Shaping a nanobody against a bacterial antitoxin

Our target is an antitoxin from Eubacteriales, possibly just one domain of the protein.

Target sequence: MGYFDEKFHKREKKYRRNYEIDDSLYVRLEQLSTVYDATITDLVNASLEHLIESEKISLYKKADNDFSVTHTLLIRESNLAGLEELKAKYGVSIYKLVNIAIRNALDES

Starting nanobody: QVQLVESGGGSVQAGGSLRLSCAASGRTFSIAQMAWFRQAPGKERENVAVINWRDGDTYYAESVKGRFTISRDNAKNTVYLQMNSLKPEDTAVYYCAAAGEDYFIQLYPGGYPYWGQGTQVTVSS

Here is the predicted structure of the unmutated complex.
């Protein structure tokens, strides 16, 4: 363990991911980004962490007039691992898990 | 208040079939979805299949897709699980569950306030 390891905590690694997010949810995230002074990336990482901890996999149907747009986000390594575990456990795609996580967090706030 | 009673469990050889039934009684008008879960000894209770009570939409765990079919009979307030091509790893207590939320399909046990007492399914190799 090096000198700096004893003095400081290393930042968790983050990786670029391109996630499709339902636009109706993304608009709500943008509104909260100004309320909490938090980036979209921060809100998504918090949402993913919450889903991974709770495992509240609540499938919903997207509204007929909704659409998904791809967004590039920096995702914490622990959240990437947790998403893969949920996908394996529940058989739910990463796309659905990301959007479920966002919706759960928005409905609970 | 909703009461759920499972039936149809039993023992079968691998490759065989069973049909589980779950009869709902009480305030059944409040039911929006019904599900089957299962629990093997020493394992967590896991979702098997879900059916939306209103439109009949379904969801299946990957481990049972193509082998199990969930269906309903609204006149009898009854849900069925047809289990074909059974494997020893399907051995578990099978539970029926019901919830009032109609726009979310719940895959986790905590999403269901009403549960049956369970029925044992044993699949011999």

The site we will consider comprises a target loop running from Glu55 to Lys61, loop residues Gly91 and Val92, and the helical residues Lys89, Tyr90 and Arg103. Numbering is sequential along each chain, with no antibody scheme applied.

Every structure and outcome here is a computed prediction, and none has been measured. All mutations are in the binder. Each variant is built on and compared with the reference, our best design up to that point. We begin with the starting nanobody, which has no reliably predicted position on the target.

1. Ile105Ser and Leu107Gly strip hydrophobic side chains from CDR3, where we cannot yet assign contacts. Predicted binding after these mutations is weaker. The variant is not reliably placed either, so contacts offer no explanation, though the loop may need that nonpolar surface.

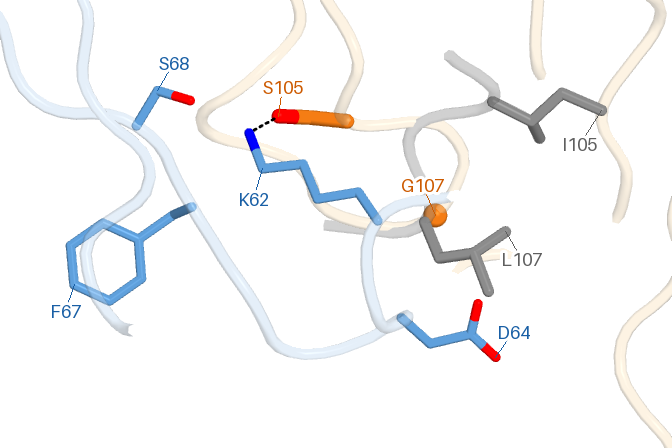
Ile105Ser and Leu107Gly near target Lys62, Asp64, Phe67 and Ser68, with the old binder laid onto the new pose (old side chains gray, new ones orange, target residues blue). Dashes in these pictures mark polar contacts in a single prediction; the text counts only contacts that most of the models share.

2. Phe104Tyr and Tyr108Phe add a hydroxyl to one CDR3 ring and remove it from another, neither with known partners. The pair is predicted to make the binder less potent than the reference. Placement stays uncertain, and we cannot tell which hydroxyl matters.

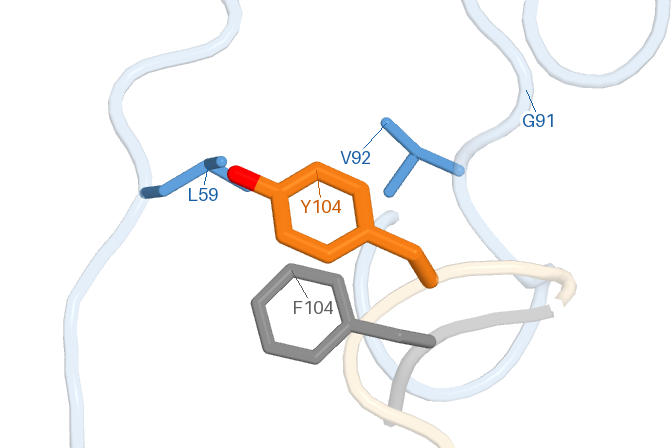
Phe104Tyr near target Leu59, Gly91 and Val92, with the old binder laid onto the new pose.

3. Asp55Glu lengthens an acid in CDR2, and Leu107Trp puts a bulky ring in CDR3, again with no established contacts. With both in place, predicted binding falls. No dependable pose emerges to tell us why.

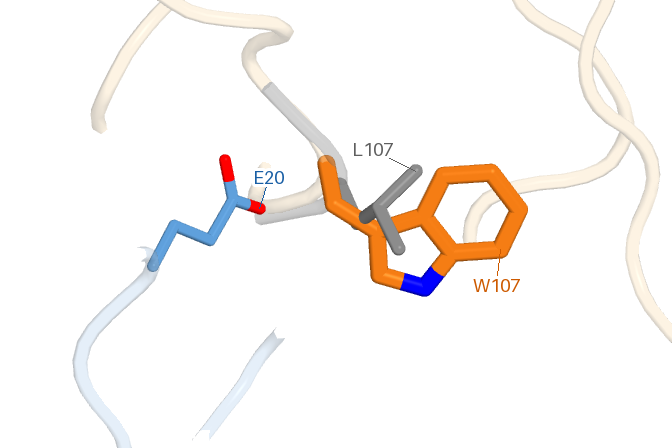
Leu107Trp near target Glu20, with the old binder laid onto the new pose.

4. Phe104Leu and Leu107Ile reshape two CDR3 residues of unknown contacts while keeping them hydrophobic. In the prediction, they undermine the interaction. The pose remains unresolved, but we might infer that hydrophobicity alone is not enough at one or both positions.

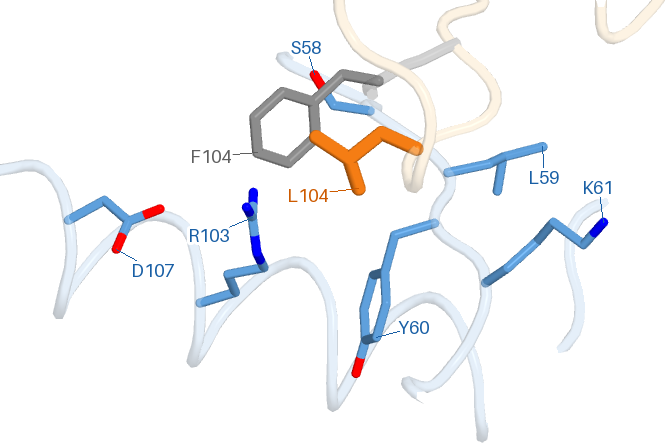
Phe104Leu with target Ser58, Leu59, Tyr60, Lys61, Arg103 and Asp107.

5. Ala32Gly trims CDR1, and Tyr103Arg trades a CDR3 ring for a positive charge. Neither old residue has an assignable partner. Benchmarked against the reference, this variant ranks higher for predicted binding, and we carry both mutations forward. We now have a credible pose, in which Gly32 makes no lasting contact and binder Arg103 only grazes target Leu59, Tyr60 and Lys61. So little contact hardly explains the gain; either mutation might act through loop shape.

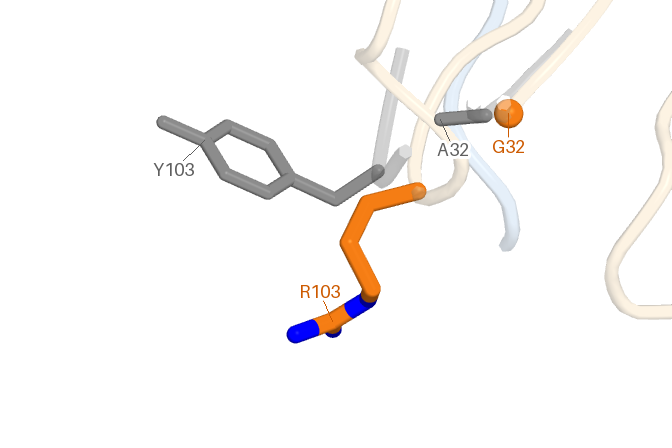
Tyr103Arg and Ala32Gly, with no target residue near enough to draw.

6. Ala99Gly removes a methyl group at the base of CDR3, from a residue with no persistent target contact. For predicted binding, this is harmful, and the pose becomes uncertain. Glycine allows more backbone freedom, so perhaps alanine helps hold the loop in shape.

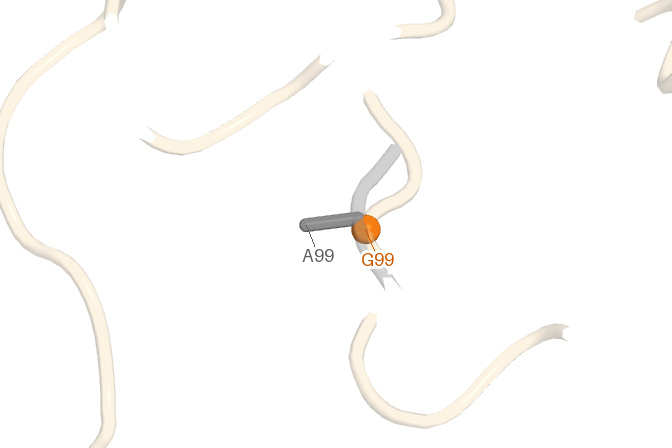
Ala99Gly, with no target residue near enough to draw.

7. Ile105Met changes a CDR3 residue whose backbone hydrogen-bonds to the backbone of target Leu59. Predicted binding after the mutation is stronger, giving us a new reference. Met105 keeps that bond and also nestles against Leu59, although binder Gln106 loses a hydrogen bond to target Ser58. The longer, more flexible side chain probably reaches nonpolar surface that branched isoleucine misses.

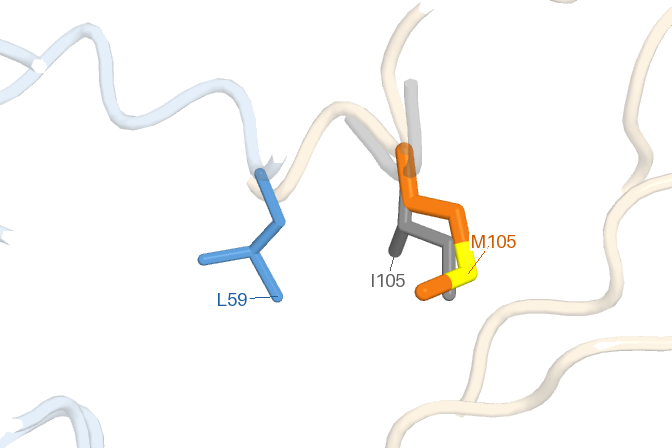
Ile105Met with target Leu59.

8. Asp55Gln and Tyr59Leu both alter CDR2. Asp55 forms a salt bridge with target Lys61, while binder Tyr59 lies against target Leu59 and hydrogen-bonds to the backbone of target Tyr90. The pair is predicted to leave the binder far less potent, with no trustworthy pose. Glutamine lacks the charge and leucine lacks the ring and hydroxyl, so either loss could be responsible.

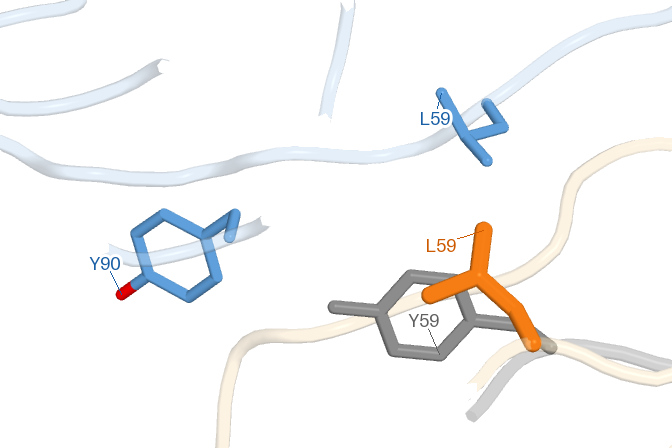
Tyr59Leu with target Leu59 and Tyr90.

9. Glu101Asp and Gln106Asp place short acids in CDR3. Glu101 has no regular partner, and Gln106 just brushes target Ile57 and Ser58. With these in place, predicted binding rises sharply, and the variant becomes the reference. Asp101 still makes no stable contact, but Asp106 hydrogen-bonds to target Ser58. A short carboxylate is a good acceptor for a serine hydroxyl, which offers a plausible reason, though we cannot divide the credit between the mutations.

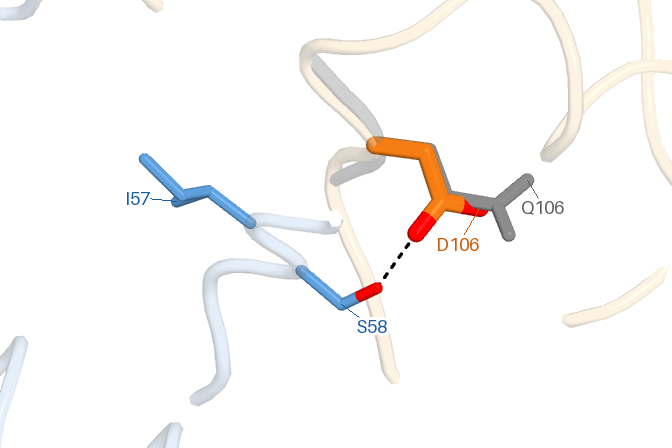
Gln106Asp with target Ile57 and Ser58.

10. Tyr108Arg replaces a CDR3 ring that rests against target Lys56 and Ile57. The modelled interaction is severely undermined, and the binder loses its defined position. Tyrosine offers a broad face to the isoleucine and to the lysine's hydrocarbon stem. Arginine probably fits that surface poorly, and may also repel the lysine.

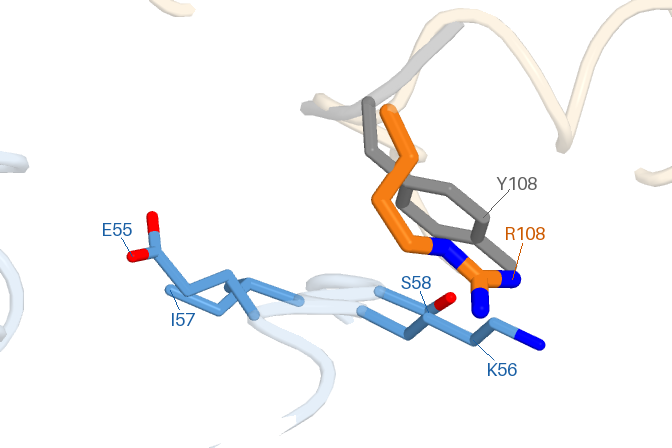
Tyr108Arg near target Glu55, Lys56, Ile57 and Ser58, with the variant laid onto the earlier pose.

11. Tyr59Asp changes only the CDR2 tyrosine that links target Leu59 with the backbone of target Tyr90. Against the reference, the variant ranks far lower for predicted binding. Asp59 finds no lasting partner and the pose shifts: binder Glu62 leaves target Gly91, and binder Arg103 moves away from the target's own Arg103. The tyrosine thus looks like an anchor, with a combination of ring and hydroxyl that neither aspartate nor the earlier leucine supplies.

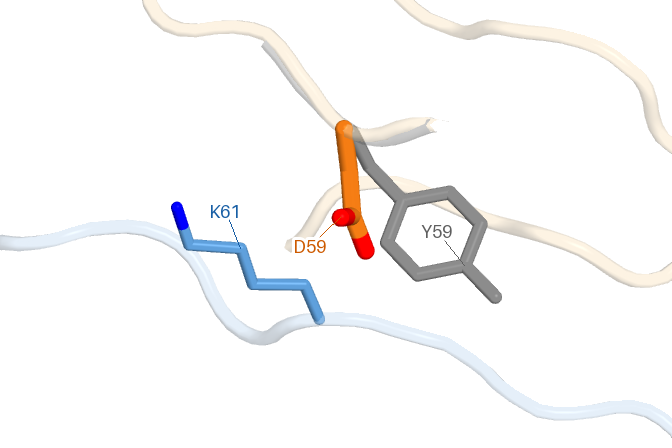
Tyr59Asp near target Lys61, with the old binder laid onto the new pose.

12. Met105Asp and Leu107Arg put charges into CDR3. Met105 contacts target Leu59, and Leu107 contacts target Ile57 and Leu59; their backbones hydrogen-bond to those of Leu59 and Ile57, respectively. For predicted binding, the pair is very harmful, and no reliable pose survives. Burying charge against this hydrophobic patch is likely to be costly, whichever mutation contributes more.

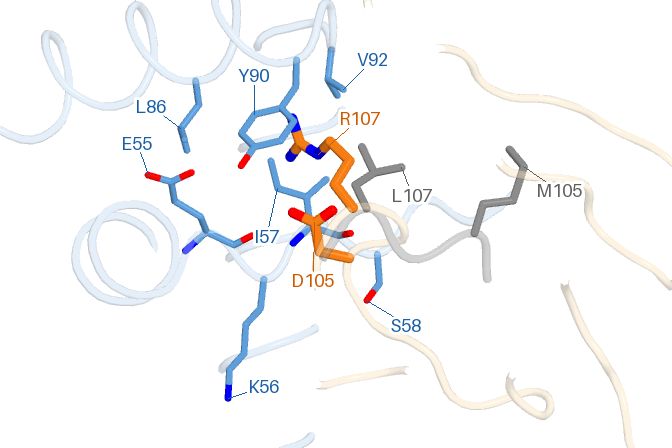
Met105Asp and Leu107Arg near target Lys56, Ile57, Leu86, Tyr90 and Val92, with the variant laid onto the earlier pose.

13. Arg103Glu reverses a CDR3 charge that sits close to target Arg103, and Tyr108Phe takes the hydroxyl off the ring beside target Lys56 and Ile57. Predicted binding after these mutations is much weaker, and the placement becomes doubtful. We might have expected relief from repulsion to help, so the contacts do not explain this. Tyr108Phe also appears in the second variant, which hints at a role for the hydroxyl, but neither variant isolates it.

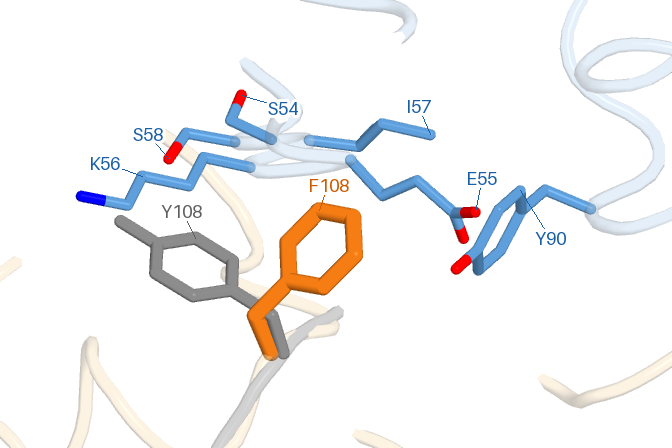
Tyr108Phe near target Lys56, Ile57, Ser58 and Tyr90, with the variant laid onto the earlier pose.

14. Asp57Arg reverses a CDR2 charge that lies against target Lys61 and forms a salt bridge with it. Tyr108Glu puts an acid in place of the ring on target Lys56 and Ile57. Together they are predicted to render the binder much less potent, with no settled pose. Repulsion from Lys61 and loss of the aromatic surface are both plausible causes.

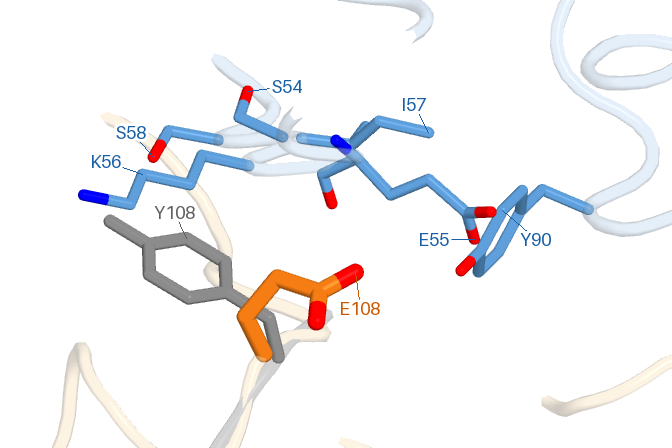
Tyr108Glu near target Glu55, Lys56, Ile57 and Tyr90, with the variant laid onto the earlier pose.

15. Asp57Gln neutralizes that same CDR2 partner of target Lys61, while Leu107Val shortens the CDR3 side chain covering target Ile57 and Leu59. With both in place, predicted binding falls steeply, and we can no longer place the binder reliably. Glutamine cannot form the salt bridge, and valine may leave a gap; either could account for the drop.

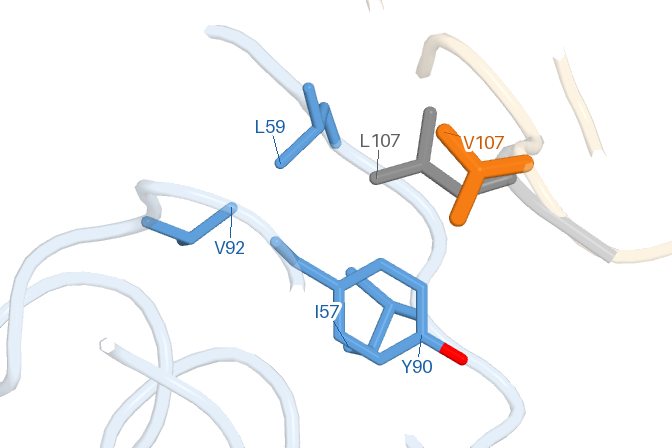
Leu107Val near target Ile57, Leu59, Tyr90 and Val92, with the variant laid onto the earlier pose.

16. Asp55Tyr exchanges the other CDR2 acid paired with target Lys61 for an aromatic ring. The predicted interaction is undermined. Tyr55 still leans against Lys61, but the salt bridge is gone, suggesting that surface contact does not make up for the lost charge pairing.

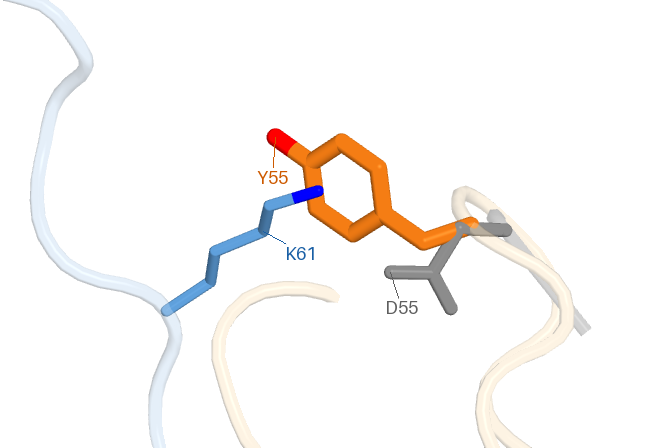
Asp55Tyr with target Lys61.

Our best design overall is the ninth variant, carrying Ala32Gly, Glu101Asp, Tyr103Arg, Ile105Met and Gln106Asp. It ranks far above the start for predicted binding, and its interface is modelled with confidence.

Final sequence: QVQLVESGGGSVQAGGSLRLSCAASGRTFSIGQMAWFRQAPGKERENVAVINWRDGDTYYAESVKGRFTISRDNAKNTVYLQMNSLKPEDTAVYYCAAAGDDRFMDLYPGGYPYWGQGTQVTVSS

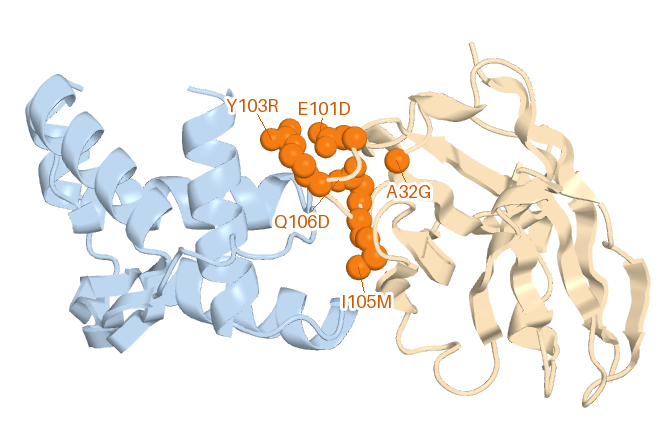
The final complex, with the target pale blue, the binder pale orange and side chains that differ from the start as orange spheres.

So what does this target want? The predictions favor a CDR3 that runs along the target loop, with the backbones of binder residues 105 and 107 hydrogen-bonding to target Leu59 and Ile57. They favor hydrophobic methionine and leucine at those positions, with Asp106 between them reaching target Ser58. Aromatic rings flank this stretch: binder Phe104 against target Ser58, Tyr60 and Arg103, and binder Tyr108 against target Lys56 and Ile57.

In CDR2, they favor aspartates at 55 and 57 to pair with target Lys61, and tyrosine at 59 to span target Leu59 and the Tyr90 backbone. Framework Glu62 adds contact with target Gly91. The binder's Gly32, Asp101 and Arg103 belong to the preferred design, though contacts do not show why.

The predictions argue against charges at binder positions 59, 105, 107 and 108, against removing the CDR2 acids, and against glycine at 99. The evidence is most direct for Asp55, Tyr59, Ala99, Met105 and Tyr108, where single mutations isolate an effect; the rest depends on paired mutations and modelled contacts.